# Designing a minibinder against a chemosensory protein

The target is a chemosensory protein: MKCIYVLSFLLALAAVQAEDKYSTENDNLDIDAVVANVDTLTNFVACFVDQEPCDAVAADFKKDIQEAVTTRCAKCTDAQKHIFYKFILGLKEELPRGYEEFRRKYDPENKHFSALENAVSPA

The starting binder, our first reference: QQQQQQAAGGGTPEERRERRRLAHLIDLIPDASPRTARRLLASPTFRRLMARYYEFFKDTPNMRALERRIAELEAMDQ

This is the structural model for those sequences.
Amino acid sequence: MKCIYVLSFLLALAAVQAEDKYSTENDNLDIDAVVANVDTLTNFVACFVDQEPCDAVAADFKKDIQEAVTTRCAKCTDAQKHIFYKFILGLKEELPRGYEEFRRKYDPENKHFSALENAVSPA
Amino acid sequence: QQQQQQAAGGGTPEERRERRRLAHLIDLIPDASPRTARRLLASPTFRRLMARYYEFFKDTPNMRALERRIAELEAMDQ
């Protein structure tokens, strides 16, 4: 009962925690180019906050934003964490109103964004 | 929100979407960094939408805020 059952239990816990990641189709997005181009950055935030229709790339990210915010990006790849971190920083620096709209839509009670930002920040 | 009401006026669905886009840009620019504000004001998208739809927004609080920001940015260039 002893060691083998404990090991089997721990392996089962590890298997339960092995979750699918979000689609990686757009993990190669050049987020620095997006943030540097104000029209592109504005189009992304406008799509995310329902002010404009989304193109395919923005739509792919948008489908996961609410869950990612709530879970501190638990299902994000490292590339997706990097993209999210840079996007949030870009909004804060260049489009403060856009950042506030984004936060208000996805975290209206302001309960998650601080933990999310820490979880997606570089080590 | 007042800009959203102005954007929801008459016209085709495409015209309403374009007015919503302009309303959103007018809302974003006054608080943007000086660099980003200048780039948005100069952008072809903003200029085209403003040329086409200015009359829908000319007497709104958000347009007045934008006009004050433009004057402020121009004063920085003095």
């Amino acid at each position: 009962m002893k060691c083998i059952y404990v090991l089997s239990f721990l392996l089962a816990l590890a298997a339960v925690q092995a979750e699918d990641k979000y689609s990686t189709e757009n993990d190669n997005l050049d987020i620095d180019a997006v943030v540097a181009n104000v029209d592109t950055l504005t189009n992304f935030v406008a799509c995310f906050v329902d002010q404009e229709p989304c193109d395919a790339v923005a739509a792919d990210f948008k489908k996961d934003i609410q869950e990612a915010v709530t879970t501190r990006c638990a299902k994000c790849t490292d590339a997706q964490k990097h993209i999210f971190y840079k996007f949030i920083l870009g909004l804060k620096e260049e489009l403060p109103r856009g950042y506030e709209e984004f936060r208000r839509k996805y975290d209206p009670e302001n309960k998650h964004f601080s933990a999310l930002e820490n979880a997606v920040s570089p080590a | 929100q007042q800009q959203q009401q102005q954007a929801a006026g008459g016209g085709t669905p495409e015209e309403r979407r374009e007015r919503r886009r302009l309303a959103h840009l007018i809302d974003l620019i006054p608080d943007a960094s000086p660099r980003t504000a200048r780039r948005l004001l100069a952008s072809p998208t903003f200029r085209r939408l403003m040329a086409r739809y200015y009359e829908f927004f000319k007497d709104t609080p958000n347009m007045r805020a934008l006009e004050r920001r433009i004057a402020e940015l121009e004063a920085m260039d003095q």

Every structure and effect described here is a computer prediction, with no laboratory measurement behind it.

## Helix 3 and the neighboring face of helix 2

The short version for the binder replacements R17G+L40Q: likely much worse binding. In the reference, binder Arg17 rests against target Pro53, and binder Leu40 against target Val38. The new design has no reliable placement on the target. Polar glutamine may be a poor partner for valine, but either replacement could be responsible.

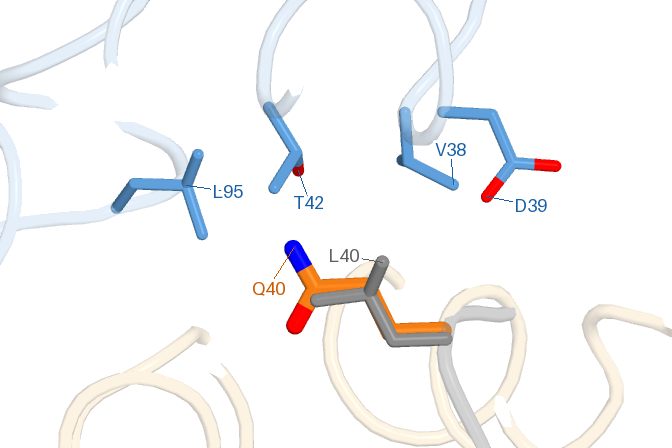
L40Q on the reference pose near target Val38 and Thr42, with the old side chain gray, the new one orange and target residues blue. Only one of the repeated predictions is pictured each time, with dashes for its possible hydrogen bonds; the description keeps to bonds found in a majority of the models.

R39L+L40Y is predicted to destabilize the complex severely. Binder Arg39 and Leu40 both lie against target Val38 beforehand, and no convincing arrangement emerges afterward. Leucine removes a charge and tyrosine adds bulk, so simply offering this patch more nonpolar surface appears insufficient.

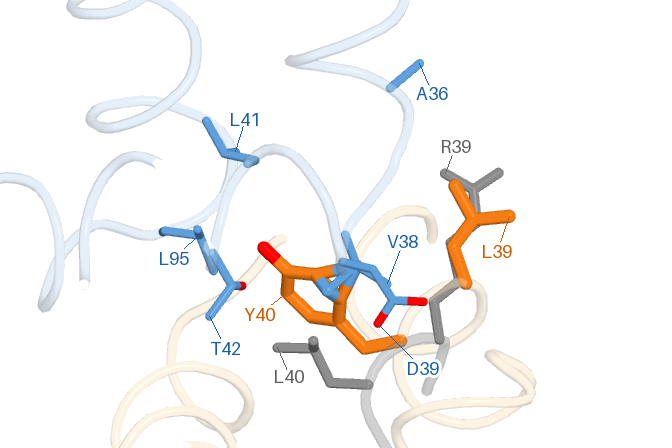
R39L+L40Y beside target Val38, Asp39 and Thr42.

Basically, L28A+L40E pushes predicted binding far downward. Binder Leu28 normally leans on target Arg97, and alanine has much less reach. Glutamate at binder position 40 would also put a charge beside nonpolar target Val38. Either could explain why the binder's placement becomes uncertain.

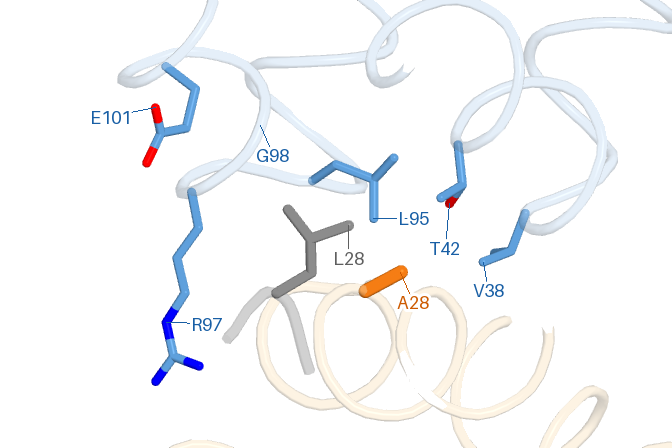
L28A near target Leu95 and Arg97.

R21Q+D31F seems to diminish modelled affinity greatly. In the reference, binder Arg21 hydrogen-bonds to target Asn43 and touches Glu52, while binder Asp31 forms a salt bridge, a pairing of opposite charges, with target Arg97. Phenylalanine cannot make that pairing and needs more room, but the new contacts are too uncertain to interpret.

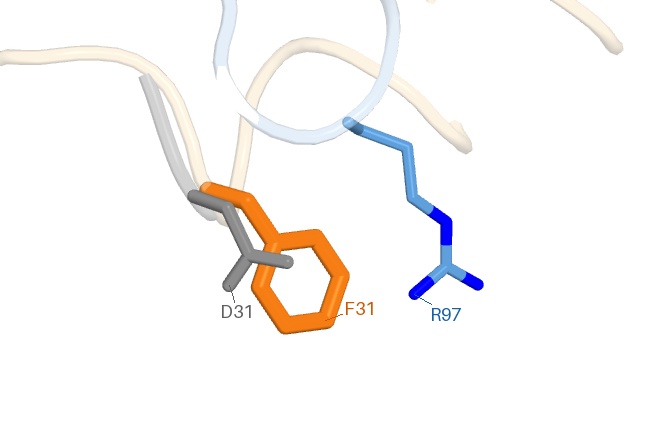
D31F beside target Arg97.

The R17Q+T36D design's predicted affinity decreases sharply. It alters binder Arg17, which meets target Pro53, and binder Thr36, which nestles among target Val38, Glu94 and Leu95 and hydrogen-bonds to Glu94. No dependable pose results. Plausibly, aspartate repels that glutamate and fits poorly between the hydrophobic neighbors.

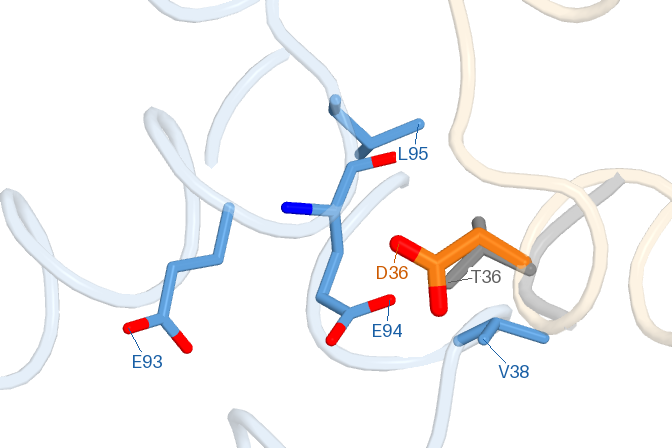
T36D on the reference pose, with target Val38, Glu94 and Leu95.

My read on H24R+L28R: probably a large loss in computed affinity. Binder His24 contacts target Ala46 and Gln51 and hydrogen-bonds to Glu101, while binder Leu28 meets target Arg97. With arginines there, the binder finds no clear position. Long, positive side chains may crowd this surface and repel target Arg97.

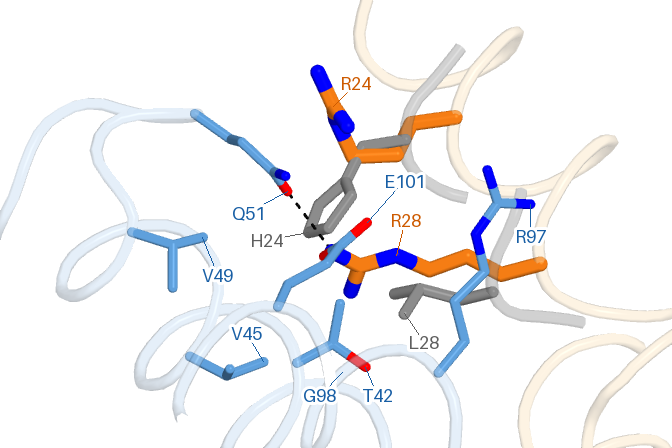
H24R+L28R among target Val49, Gln51, Arg97 and Glu101.

## The surfaces around target Glu52 and Glu94

The short version for Q4H+R21N: likely no real change in binding, so the reference stays. Binder position 4 loses a glancing contact with target Gln51. Binder Asn21 still touches target Glu52 but lacks arginine's hydrogen bond to target Asn43, suggesting that this bond is dispensable.

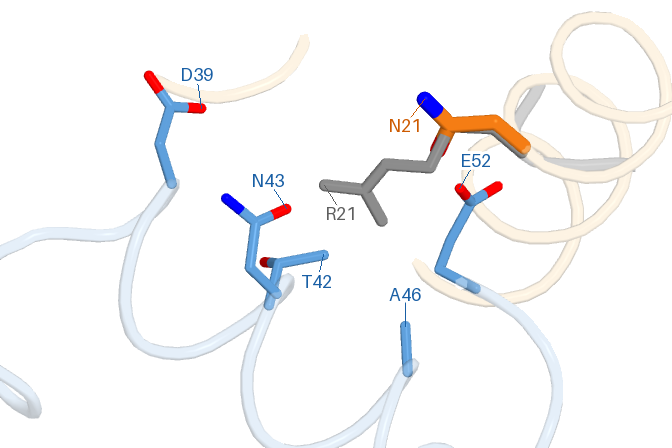
R21N near target Asn43 and Glu52.

H24D+R35I strongly destabilizes the modelled complex. Binder His24's hydrogen-bond partner is target Glu101, which aspartate would probably repel. Isoleucine, meanwhile, cannot reproduce binder Arg35's salt bridge with target Glu94. The pose becomes unreliable, and the two effects cannot be separated.

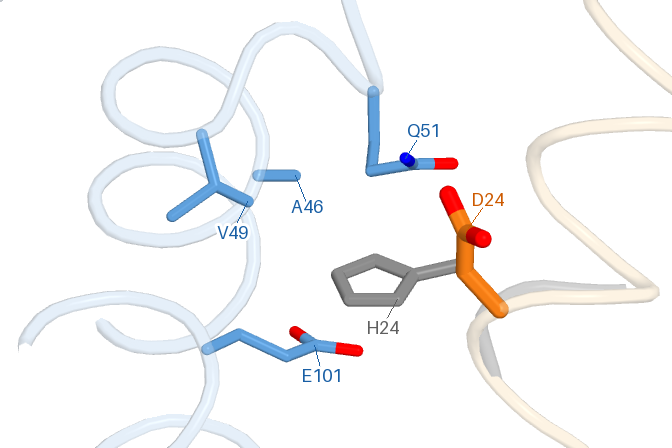
H24D on the reference pose, with target Ala46, Gln51 and Glu101.

R21L+R35K pushes predicted binding downward. Binder Leu21 stays against target Glu52 and gains a backbone hydrogen bond to it, while the bond to target Asn43 disappears. Binder Lys35 keeps its positive charge but loses steady contact with target Glu94. Conserving a charge need not conserve a salt bridge, although that loss may not be the cause here.

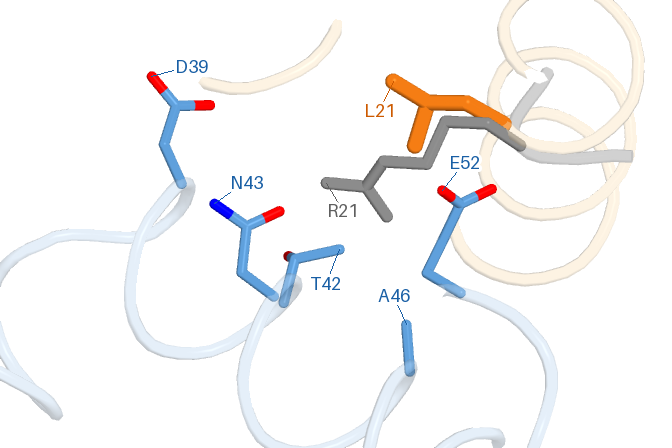
R21L near target Asn43, Ala46 and Glu52.

R21T+D31F seems to diminish computed affinity greatly. Binder Arg21's contacts with target Asn43 and Glu52, and binder Asp31's bridge to target Arg97, give way to an unresolved interface. Both designs containing D31F fare badly, which casts suspicion on the bulky ring, though both also change position 21.

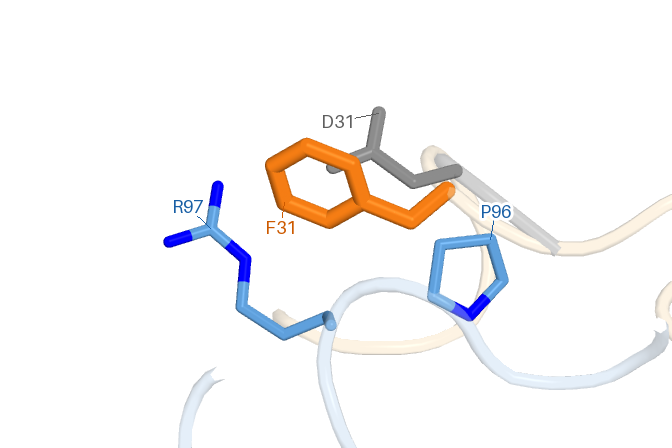
D31F on the reference pose, beside target Pro96 and Arg97.

The H24F+S33R design's predicted affinity increases greatly, and it becomes the reference. Binder Phe24 gives up histidine's hydrogen bond to target Glu101, keeps target Ala46 and Gln51, and adds Val45 and Val49. A nonpolar ring plausibly suits this largely hydrophobic patch. In the binder's loop, Arg33 retains the backbone hydrogen bond with target Glu94 and forms salt bridges to Glu93 and Glu94. Either replacement may contribute. Binder Asp31 trades its salt bridge for a hydrogen bond to target Arg97's backbone, and binder Arg35 loses its bridge, so neither pairing appears essential.

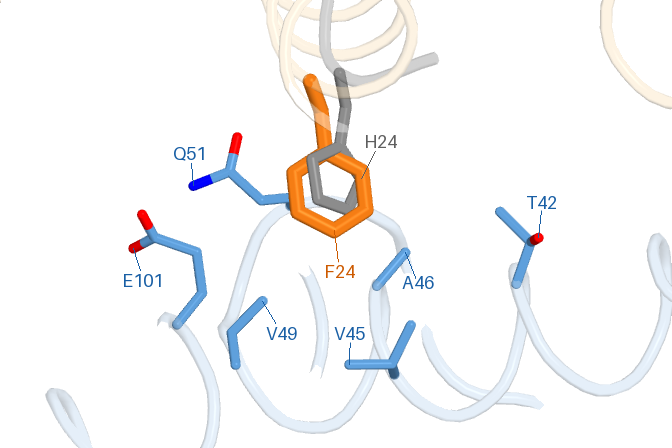
H24F among target Val45, Ala46, Val49 and Gln51.

## The patch around target Val38

My read on D31P+T36N: probably no real difference in modelled affinity, and neither replacement is kept. Binder Pro31 only grazes target Pro96 and Arg97, losing the hydrogen bond. Binder Asn36 leaves target Leu95 but keeps Val38 and bonds to Glu94's side chain and backbone. Binder Arg39 gains a salt bridge to target Asp39, while binder Arg33 loses its backbone bond. These changes may cancel.

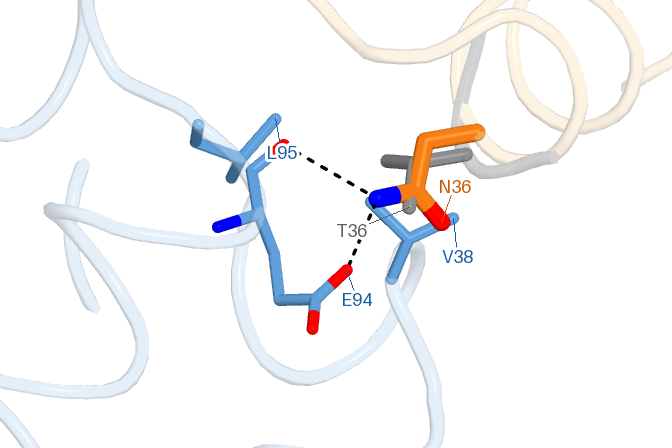
T36N beside target Val38, Glu94 and Leu95.

The short version for T36A+A65R: likely better binding, and both replacements join the reference. Binder Ala36 keeps target Val38 while losing the Leu95 contact and Glu94 hydrogen bond. Binder position 65 has no steady target contact before or after. Binder Arg39 gains a bridge to target Asp39, but that also appears in the preceding, neutral design, so the contacts do not fully explain the gain.

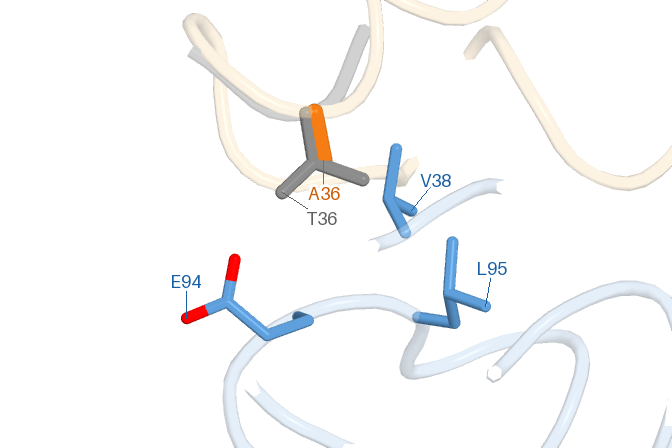
T36A beside target Val38, Glu94 and Leu95.

## Helix 2 and the adjoining loop

L28F+D31I is expected to destabilize the complex severely. Binder Leu28 sits against target Leu95 and Arg97, while binder Asp31 now only brushes target Pro96 and Arg97. The new design cannot be placed with confidence. Both new side chains are hydrophobic, but their shapes may fit this surface poorly.

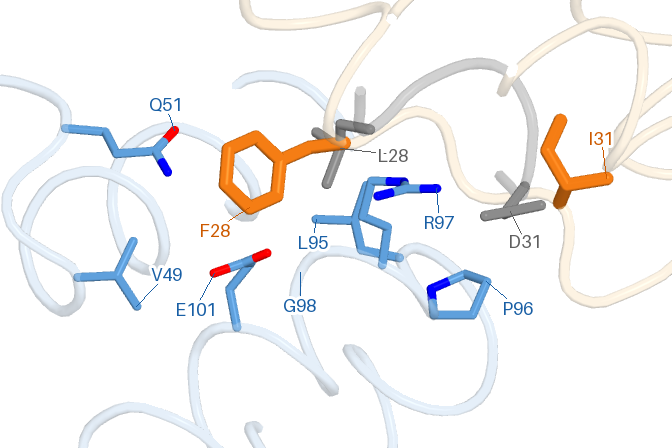
L28F+D31I near target Leu95, Pro96 and Arg97.

Basically, Q4T+F24L pushes modelled binding far downward. Binder Gln4 only skims target Gln51, whereas binder Phe24 covers target Ala46, Val49 and Gln51. Afterward, no trustworthy pose remains. Since position 4 tolerates histidine in an earlier design, losing the ring is the likelier cause: leucine is hydrophobic but lacks its broad, flat face.

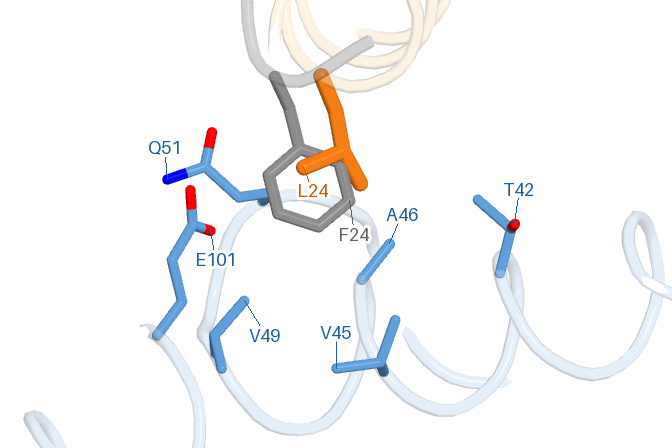
F24L among target Ala46, Val49 and Gln51.

F24S+A32K seems to diminish predicted affinity sharply. Binder Ser24 hydrogen-bonds to target Gln51 but no longer covers Ala46 and Val49. Binder Lys32 loses alanine's light contacts with target Glu94, Leu95 and Pro96. The binder shifts, and its Arg21 and Asp27 lose salt bridges to target Glu52 and Arg97, respectively. New hydrogen bonds apparently cannot compensate.

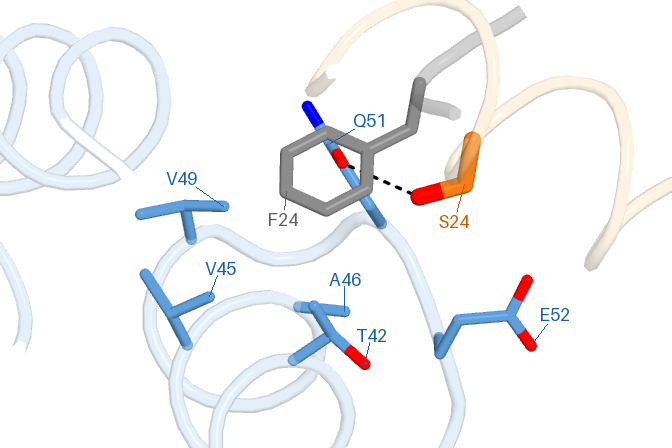
F24S near target Ala46, Val49 and Gln51.

The F24V+L25I design's computed affinity decreases greatly. Binder Leu25 makes only faint contact with target Thr42, and valine probably cannot span target Ala46, Val49 and Gln51 as binder Phe24 does. The resulting pose is uncertain. This again points to the ring, although no design changes it alone.

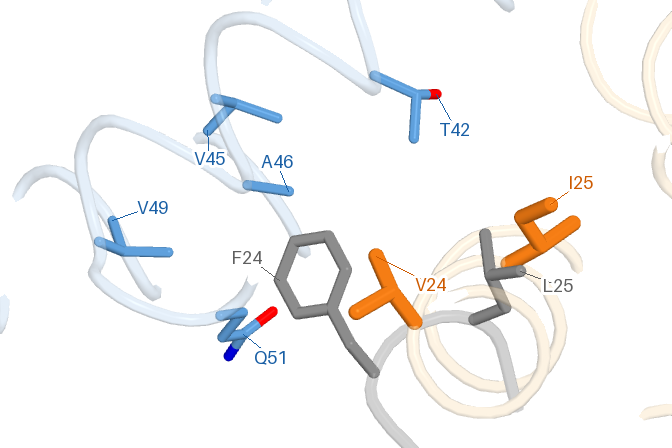
F24V+L25I near target Thr42, Ala46 and Val49.

My read on D31V+A32R: probably a large loss in predicted affinity. Binder Val31 keeps only a faint contact with target Arg97, and binder Arg32 loses alanine's light touch on target Glu94 through Pro96. The pose moves, taking binder Leu28 off target Leu95. As with lysine, a long, charged side chain may be hard to accommodate at binder position 32.

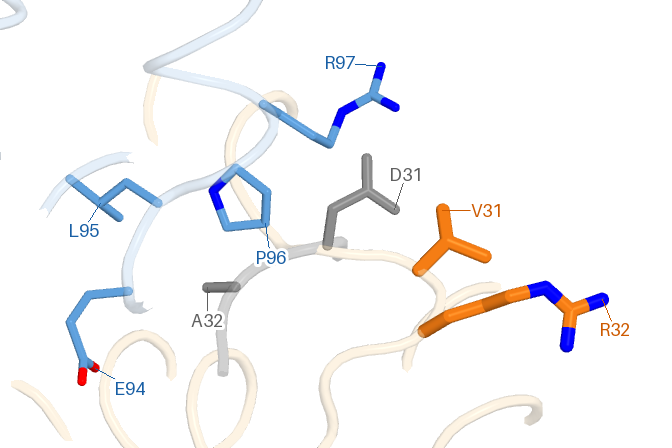
D31V+A32R beside target Glu94, Leu95, Pro96 and Arg97.

The short version for D27R+R33S: likely better binding, making this the reference. Binder Asp27 pairs with target Arg97 but lies near negative Glu101. Arginine reverses this, bridging to target Glu101 while resting against positive Arg97, which may be the better trade. Binder Ser33, the starting residue, replaces a salt bridge with a hydrogen bond to target Glu94 and keeps the backbone bond. Binder Phe24 also gains contact with target Glu101, and binder Arg20 with target Gln51. Neither replacement can be credited alone.

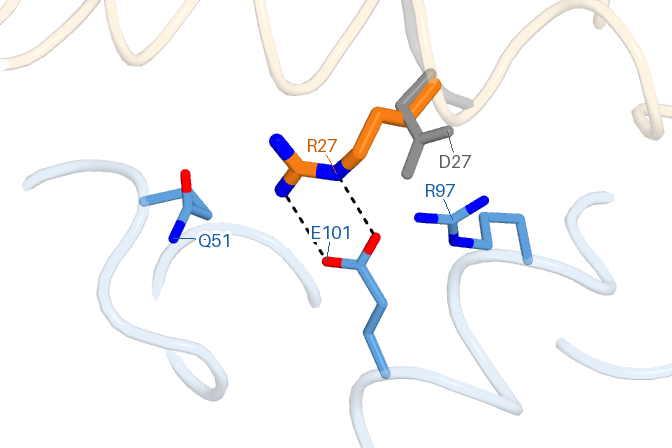
D27R near target Gln51, Arg97 and Glu101.

## The whole interface

The best design carries H24F+D27R+T36A+A65R. It has a confidently modelled interface and is predicted to bind far better than the starting binder.

Its sequence: QQQQQQAAGGGTPEERRERRRLAFLIRLIPDASPRAARRLLASPTFRRLMARYYEFFKDTPNMRRLERRIAELEAMDQ

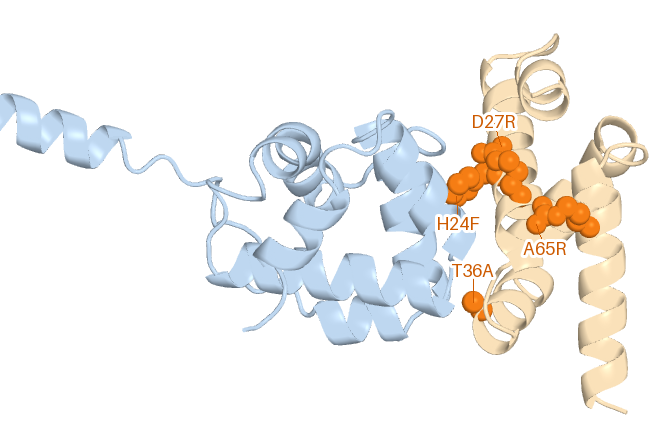
The final complex, with the target pale blue, the binder pale orange and side chains that differ from the start as orange spheres.

Because the replacements come in pairs, preferences at single positions remain inferences. The predictions favor an aromatic ring at binder position 24, against target Val45, Ala46, Val49 and Gln51. They also favor keeping binder Leu28 against target Leu95 and Arg97, binder Leu40 against target Val38 and Thr42, and a small, uncharged residue at binder position 36 beside target Val38.

Around this core, they favor polar partners for the target's acidic residues. Binder Arg21, Arg27, Arg35 and Arg39 pair with target Glu52, Glu101, Glu94 and Asp39, respectively, though not every bridge appears necessary. Binder position 33 makes its backbone bond to target Glu94 with either serine or arginine.

On the binder, the predictions disfavor small, aliphatic or charged substitutes for Phe24, acidic residues at 36 or 40, departures from leucine at 28 or 40, phenylalanine, isoleucine or valine at 31, and long, positive side chains at 32.